The target is a putative transcriptional regulatory protein from bacteria.

Target sequence: MAETLDGFALRLRELRKNKNLSQTELGQLAALHYTHIGRFERGASRPSGDTLKRLADALGVTSDYLLEGAATEAAKARFEDRELLKQFQEVEQLPEEDKNVVKKLLDAFLTKKQLQALAR

Starting binder sequence: SDRRAMRRLAALLFVLRFIIFGGQLPPGAIPREVKEEIRRLIRRAERSRDVDEKMRLVGRILELALRYVPEAFADVNDVYQEAVRARRRAQQ

Here is the predicted structure of the unmutated complex.
């Protein structure tokens, strides 16, 4: 289930560290007590919609990216290229191990892209 | 096995197609003629049933992509190199 999924927790921690923020500093920016940040980063709890929006805003990303990651954003992208749509369908047929490779690579690429935009 | 390598190469081809042709790079980051060569290589690699040919084609695509946008493809290249090493060990 998503609560054992480290994707959200990892993205939160990596984005925070990339902005050189402590958990306390991120909490201040998001109007949250730092112990909530700690729990989110350990995967011990998950933010609600409003809390998620505040975290995303503080980190300069979308709520959808922070919650669901790059693979979900890729699936929502409009594709007018029929080859890409067909390829998405074929990826869904891959074994879990290989789907995880795709998810990891897309997440890494889109995270770097977001970090480059923030550093400008 | 060849089956595992083929699946990993298919995963890499998807990621390459998404990054290069999914509107993810600035316009002109890869010259148009190079993008068309990459598209042709991807199509050939997708049809290949020979794991060594597919691996060489993926390597060629990465070589072209890394020349122009190295930062976008570094992680993809790492996974590719791991697949190459795993293939070599399986052939012993």
């Amino acid at each position: 289930m998503a609560e054992t999924l480290d994707g959200f927790a990892l993205r939160l921690r990596e984005l925070r560290k990339n902005k050189n923020l402590s958990q306390t500093e991120l909490g201040q920016l998001a109007a949250l007590h730092y112990t909530h940040i700690g729990r989110f980063e350990r995967g011990a709890s998950r933010p609600s919609g409003d809390t998620l929006k505040r975290l995303a805003d503080a980190l300069g990303v979308t709520s959808d990216y922070l919650l669901e990651g790059a693979a979900t954003e890729a699936a929502k992208a409009r594709f007018e290229d029929r080859e890409l749509l067909k390829q998405f369908q074929e990826v869904e047929q891959l074994p879990e191990e290989d789907k995880n490779v795709v998810k990891k690579l897309l997440d890494a690429f889109l995270t770097k892209k977001q970090l480059q935009a923030l550093a400008r | 096995s060849d089956r595992r390598a083929m699946r990993r190469l298919a995963a890499l081809l998807f990621v390459l197609r998404f990054i290069i042709f999914g509107g993810q790079l600035p316009p002109g980051a890869i010259p148009r003629e190079v993008k068309e060569e990459i598209r042709r290589l991807i199509r050939r690699a997708e049809r290949s049933r020979d794991v060594d040919e597919k691996m060489r084609l993926v390597g060629r695509i990465l070589e072209l992509a890394l020349r122009y946008v190295p930062e976008a493809f570094a992680d993809v290249n790492d996974v590719y190199q791991e697949a190459v090493r795993a293939r070599r060990r399986a052939q012993q």

All structures are computed, and every effect described comes from comparing predicted interfaces rather than from measurement.

## Mutant 1

F21->V + K35->R + A72->D is predicted to leave binding about the same, so the parent sequence is kept. Binder D72 retains alanine's packing against target F109 and adds a salt bridge to target K113, while V21 and R17 reach target E80 and Q87, respectively. Binder Q24, however, stops hydrogen bonding to K113, which may offset these gains. Position 35 stays out of contact.

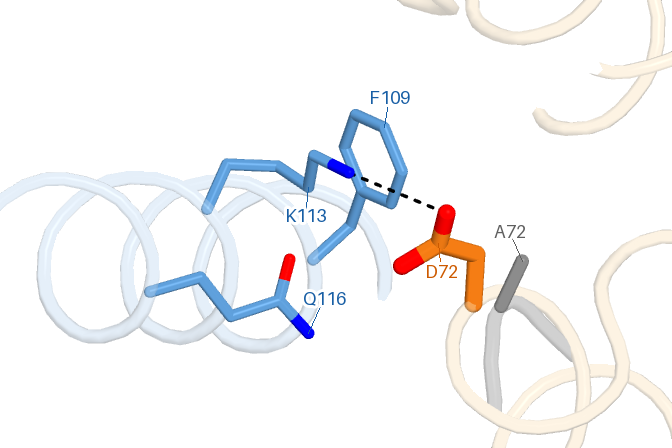
A72->D beside target F109, K113 and Q116, with the old side chain gray, the new one orange and target residues blue. The close-ups each come from a single predicted structure, whose polar contacts are dashed; the discussion ignores those that don't recur across predictions.

## Mutant 2

R8->K + F14->M + Q24->S scores far below the parent sequence and cannot be placed reliably on the target. In the parent, binder R8 forms salt bridges with target E97 and D98, F14 rests against target Q87, F88, V91 and V102, and Q24 hydrogen bonds to target K113. Lysine keeps the charge but has less reach, methionine lacks the flat ring, and serine is shorter than glutamine. Any of these could matter.

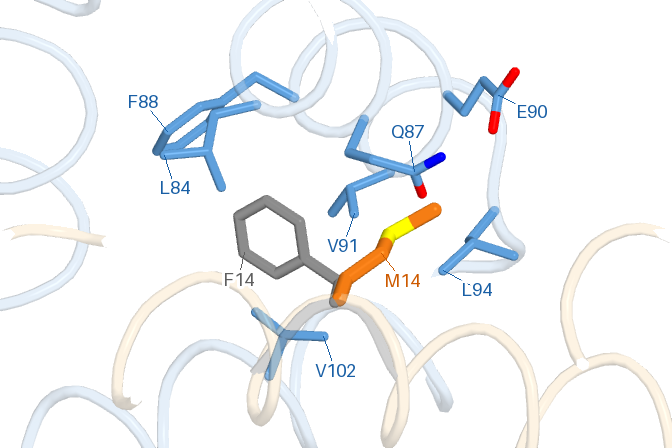
F14->M, overlaid on the parent pose near target F88, V91 and V102.

## Mutant 3

R17->L + D75->Y + V79->S is predicted to be severely damaging, and its binding geometry is uncertain. The parent's R17 lies against target E83 and L84, its D75 pairs with target K112, and its V79 touches target L105. The mutant removes charges that complement their surroundings and puts a hydroxyl beside a leucine, all plausible costs.

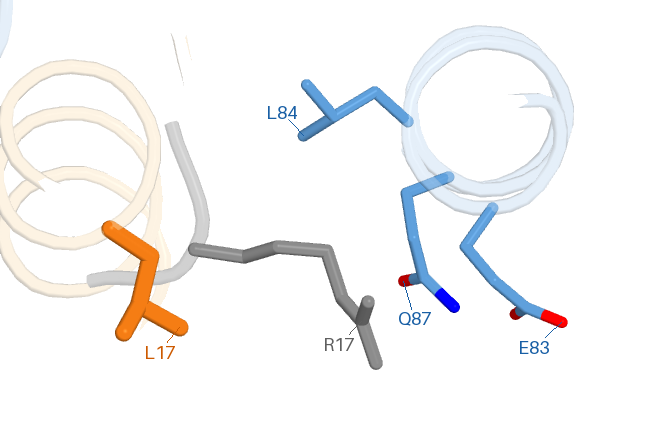
R17->L, overlaid on the parent pose near target E83, L84 and Q87.

## Mutant 4

R4->H + V15->A + D75->N is predicted to diminish binding sharply, leaving no dependable model of the complex. Binder V15 normally fits against target V102, L105 and L106, a hydrophobic patch that alanine would cover less fully. Histidine and asparagine are also poor substitutes in the salt bridges from binder R4 to target E97 and from binder D75 to target K112.

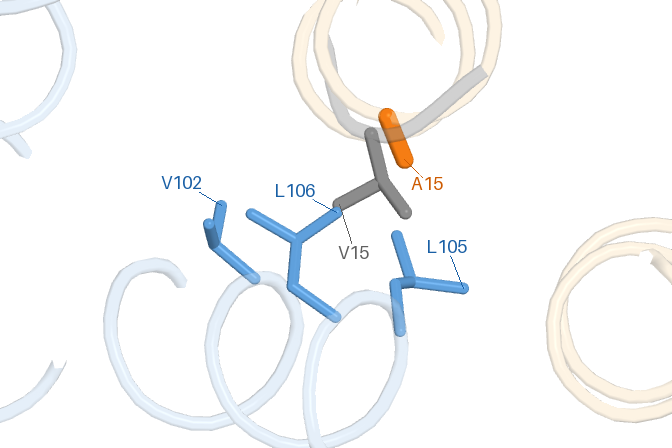
V15->A beside target V102, L105 and L106.

## Mutant 5

F14->M + G22->R + A72->E scores far below the parent sequence, with no trustworthy placement. The binder again loses the ring that meets target F88 and V91. A long, charged arginine also replaces G22, which only grazes target L84 and may have little room. Glutamate replaces the alanine against target F109, although mutant 1 suggests that an acid can be accommodated there.

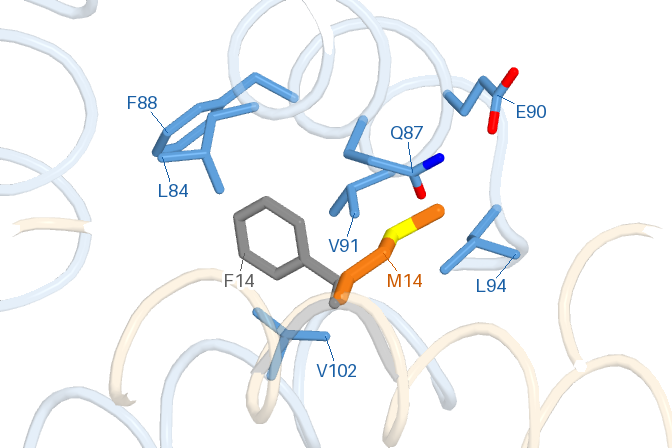
F14->M, overlaid on the parent pose near target L84, F88 and V91.

## Mutant 6

For A10->L + L66->Q + V69->P, the predicted loss of binding is large and the docking is unresolved. None of these binder positions has a steady target contact in the parent, so lost contacts do not explain the result. A polar residue in the third helix or a proline in the following loop might disturb the binder's own fold.

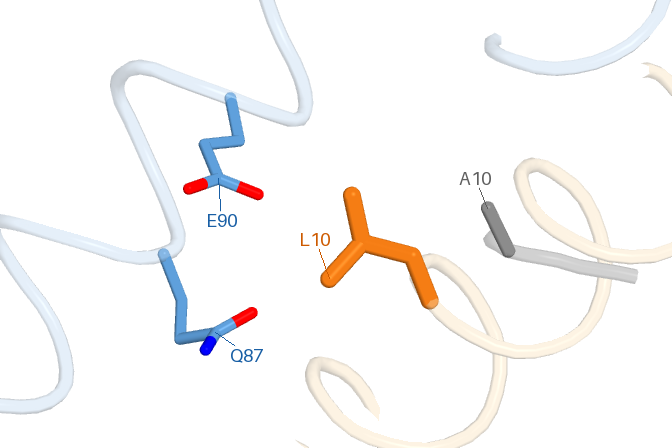
A10->L near target Q87 and E90.

## Mutant 7

R4->Y + V15->M + F18->L + L25->E is predicted to be highly damaging and yields no credible complex. Binder V15 and F18 both meet target L106, and F18 also touches target A74 and F88. Their replacements stay hydrophobic but change shape, which this surface may not accept. The mutant also removes the charge that pairs with target E97 and turns L25, a partner of target F109, into an acid.

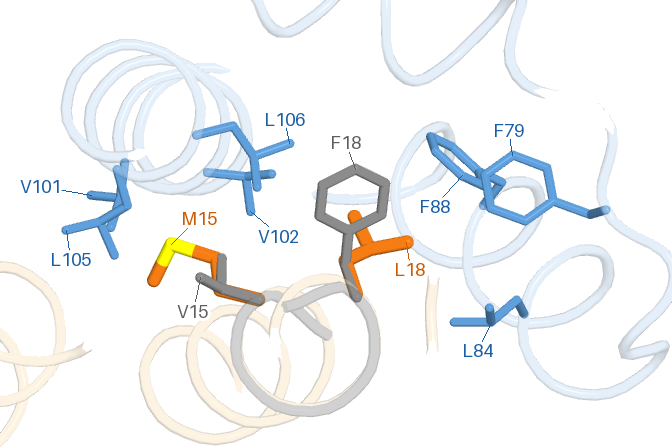
F18->L and V15->M, overlaid on the parent pose near target F88, V102 and L106.

## Mutant 8

G22->L + E46->K + V76->K scores far below the parent sequence, and its position on the target is undetermined. Binder E46 sits near the like-charged target E83, so lysine looks attractive on charge alone. Any benefit may be overwhelmed by added bulk at binder position 22, next to target L84, or by a charge at position 76, next to target L105.

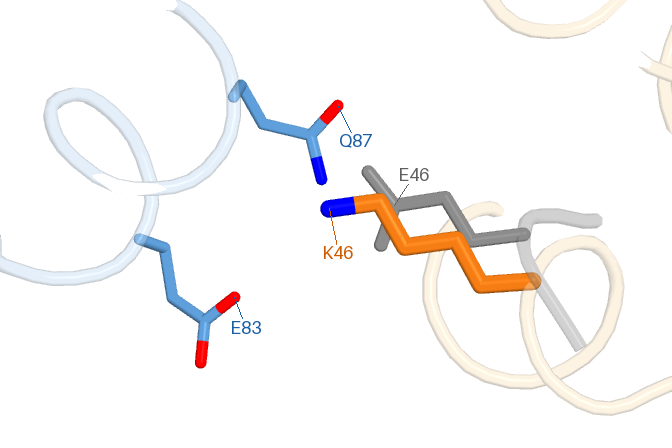
E46->K, overlaid on the parent pose near target E83 and Q87.

## Mutant 9

R8->F + F14->I + Q24->F + D75->P is predicted to diminish binding greatly, with no reliable pose. The binder gives up the charges that pair with target E97, D98 and K112, the ring against target F88, and the polar side chain beside target K113. Proline may also distort its fourth helix. So many changes reveal little about any one replacement.

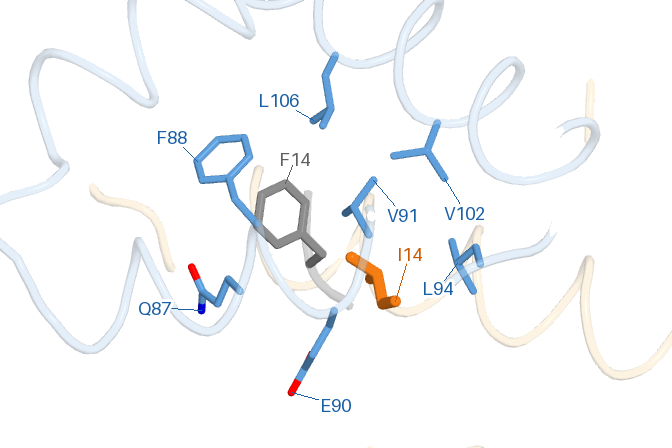
F14->I among target F88, V91, V102 and L106.

## Mutant 10

A11->V + Q24->M + E46->K scores below the parent sequence. Binder V11 packs against target D98, V101 and V102, where alanine made only glancing contact. M24 keeps the packing on target F109 and the backbone hydrogen bond to target K113 but loses glutamine's additional hydrogen bond. K46 removes the like-charge pairing with target E83 without finding a partner. Here, more packing and less apparent repulsion do not add up to a better design.

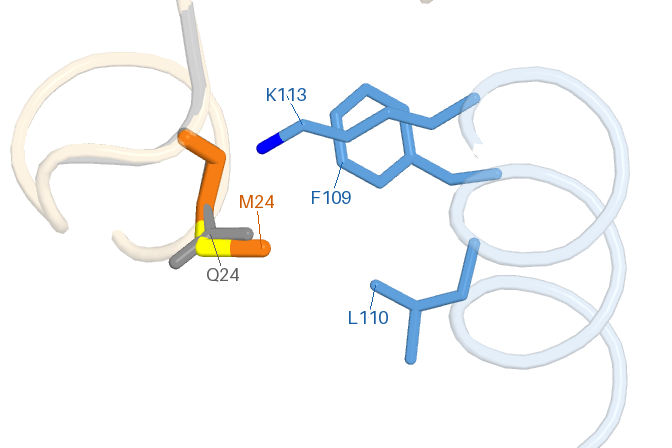
Q24->M beside target F109, L110 and K113, with the old binder overlaid on the new pose.

## Mutant 11

R7->H + I19->M + Q24->W is predicted to be tolerated without a clear gain, and the parent sequence stays. Binder H7 loses the salt bridge to target D98 but touches target L94 as well as P95. M19 meets target F109 just as isoleucine did. W24 extends across target F109 and L110 and keeps the backbone hydrogen bond to K113. New nonpolar contact may balance the lost polar interactions.

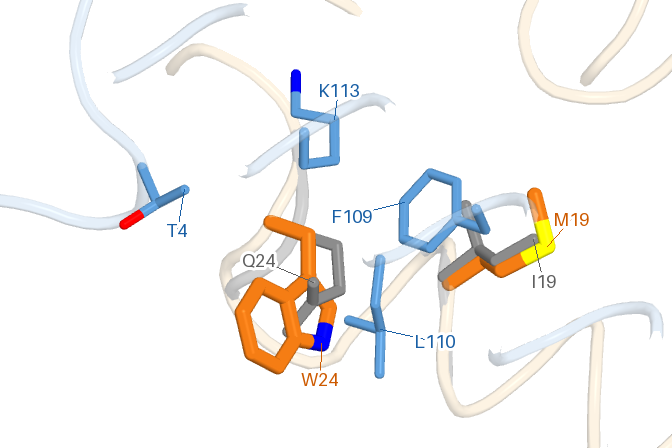
Q24->W and I19->M near target F109, L110 and K113, with the old binder overlaid on the new pose.

## Mutant 12

R7->L + R17->Q + F18->L is predicted to be strongly damaging, and no arrangement of the chains is convincing. Since mutant 11 manages without binder R7, suspicion falls more on the other replacements, though none is isolated. Glutamine removes the positive charge beside target E83, and leucine offers less surface than F18 to target F88 and L106.

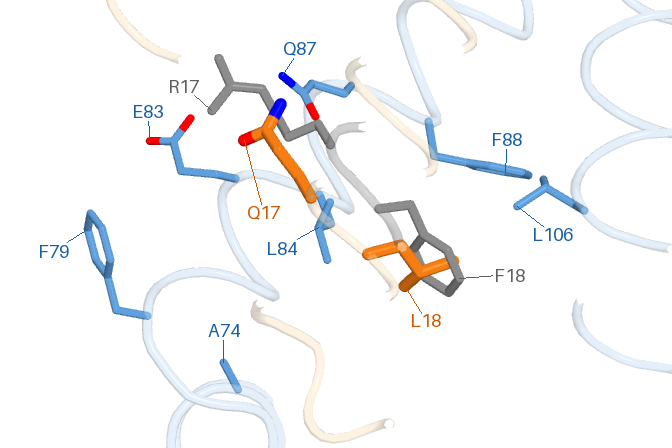
F18->L and R17->Q near target E83, L84, F88 and L106.

## Mutant 13

With F14->M + V15->F + F18->W, the binder scores far below the parent sequence and has no well-defined pose. All these residues lie on its first helix, facing the hydrophobic surface around target F88, V102 and L106. Positions 15 and 18 now grow larger, whereas earlier mutants with smaller residues there fare just as poorly. This suggests that the surface needs a particular shape as well as hydrophobicity.

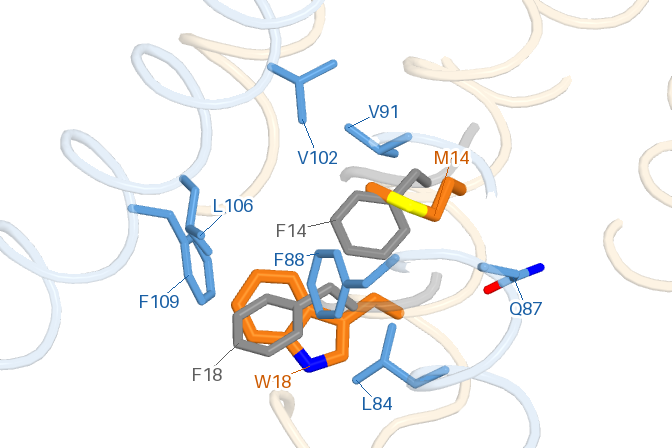
F14->M and F18->W among target F88, V91, V102 and L106.

## Mutant 14

F21->V + M55->I + A72->D is predicted to boost binding and becomes the parent sequence. As in mutant 1, binder D72 packs on target F109 and forms a salt bridge with target K113, while Q24 loses its hydrogen bonds to that lysine. V21 only brushes target E80. This mutant differs from mutant 1 in having I55 and retaining K35. Neither touches the target, so the contacts do not explain its advantage.

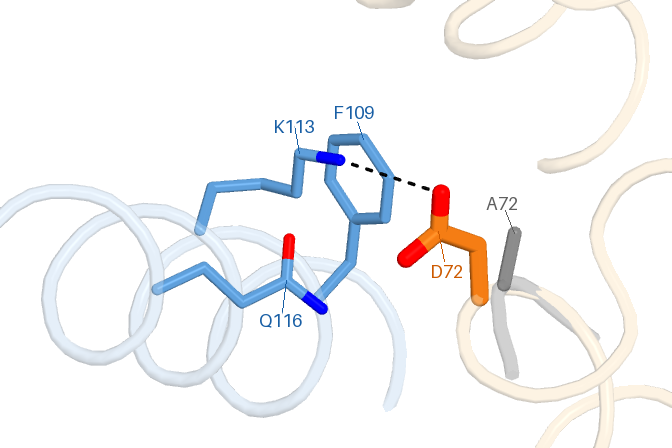
A72->D beside target F109, K113 and Q116.

## Mutant 15

Q24->F + I42->L + Y80->F + A83->L scores above the new parent sequence and replaces it. Binder Q24 had retained only its packing on target F109, whereas F24 also reaches target A74, R78 and L110. With D72 already serving target K113, a nonpolar ring may cost little here. Binder R17 gains a salt bridge to target D81 and packing on E83, and F18 gains contact with F109. The other replacements make no steady target contact but may contribute through the fold.

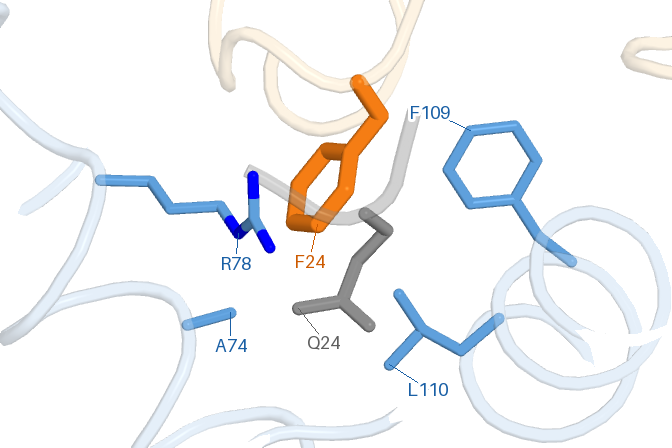
Q24->F among target A74, R78, F109 and L110.

## Mutant 16

I30->K + R44->E + A74->Q is predicted to be advantageous and is carried forward as the parent sequence. None of these binder positions contacts the target steadily, before or after, yet the interface shifts. Binder F18 gains a backbone hydrogen bond to target R78, and V21 settles against target A77 and R78. Meanwhile, F24 leaves target F109 and L110, and E46 no longer packs on target Q87. The benefit is presumably indirect.

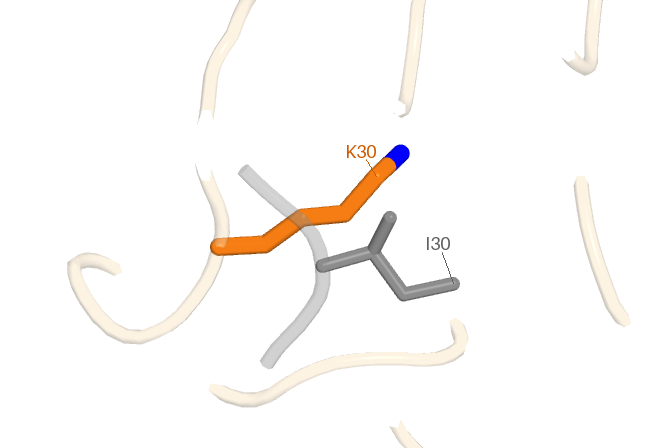
I30->K, with the old binder overlaid on the new pose and no target residue close enough to draw.

## Mutant 17

R17->Y + F18->A + V79->I is predicted to diminish binding drastically, leaving the pose in doubt. In the current parent, binder F18 spans target R78, L84, L106, F109 and L110, a surface that alanine could hardly cover. Tyrosine cannot reproduce R17's salt bridge to target D81. Isoleucine at position 79, against target L105, is chemically the mildest change.

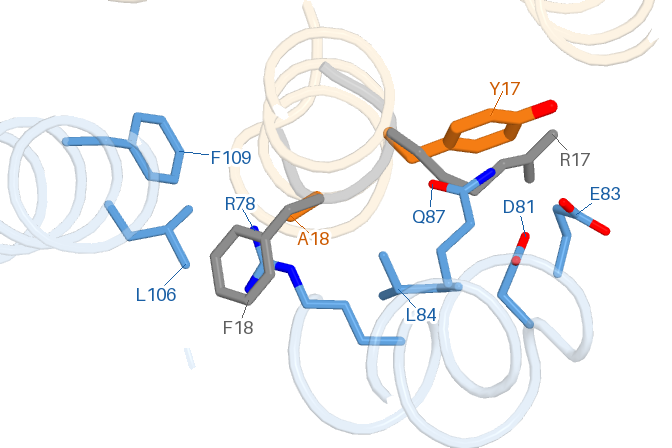
F18->A and R17->Y, overlaid on the parent pose near target R78, D81, L84 and F109.

## Mutant 18

R17->L + I19->E + E46->R + E71->M scores far below the parent sequence and cannot be docked with confidence. The binder loses the charge that pairs with target D81, and an acid replaces the isoleucine against target F109. Binder E46, despite lying near target E83, hydrogen bonds to target Q87 in this parent, so reversing its charge may carry a cost. E71 binds target K112 through a backbone hydrogen bond, making its replacement harder to interpret.

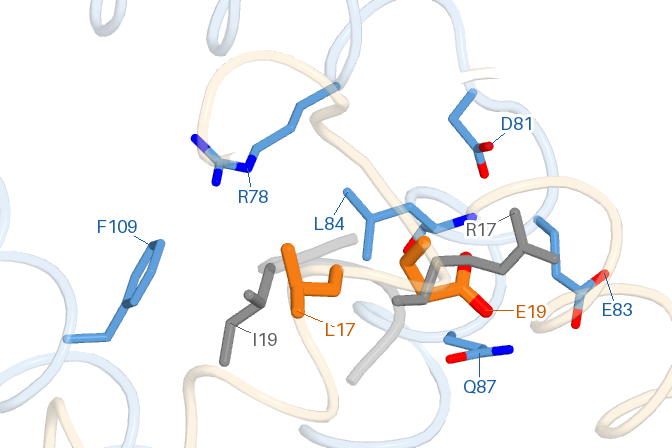
R17->L and I19->E, overlaid on the parent pose near target D81, E83 and F109.

## Mutant 19

L13->I + F18->Y + D75->I is predicted to be very damaging, with no secure placement on the target. Tyrosine preserves the ring of binder F18 but brings a hydroxyl into the largely nonpolar site around target L84, L106 and L110. Isoleucine at position 75 cannot form the salt bridge to target K112. Binder L13 makes only marginal contact with target Q87, so its replacement seems a less likely cause.

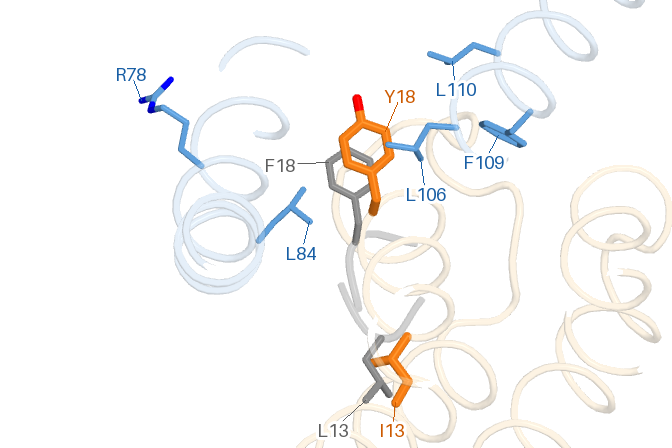
F18->Y and L13->I, shown with target R78, L84, L106, F109 and L110.

## What the predictions favor

The best design is mutant 16, which includes the replacements of mutants 14 and 15 and scores far above the starting binder.

Final binder sequence: SDRRAMRRLAALLFVLRFIIVGGFLPPGAKPREVKEEIRRLLREAERSRDVDEKIRLVGRILELALRYVPEDFQDVNDVFQELVRARRRAQQ

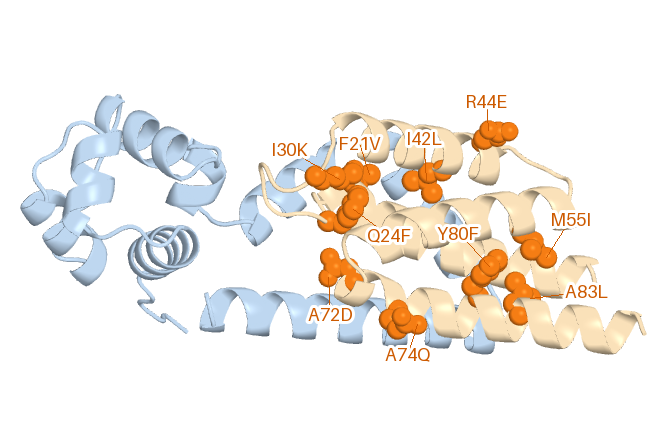
The final complex, with the target pale blue, the binder pale orange and side chains that differ from the start as orange spheres.

The predictions favor a closely fitted hydrophobic face on the binder's first helix: F14 against target F88, V91 and V102, V15 against V102, L105 and L106, and F18 against L84, L106, F109 and L110. Binder I19 adds nonpolar contact with target F109, as V76 and V79 do with L105, and V21 meets target A77 and R78.

Around this core, they favor complementary charges: binder R8 for target E97 and D98, R17 for D81, D72 for K113 and D75 for K112. Binder R7, which also pairs with D98, appears more flexible, as does position 24. Residues away from the interface are worth varying too, since every improved mutant includes such replacements.

The changes to avoid are reshaping binder F14, V15 or F18, replacing R8, R17 or D75, enlarging G22 and reversing the charge of E46. Every mutant that does so scores below its parent sequence, although each carries several replacements, so the contribution of any single position remains an inference.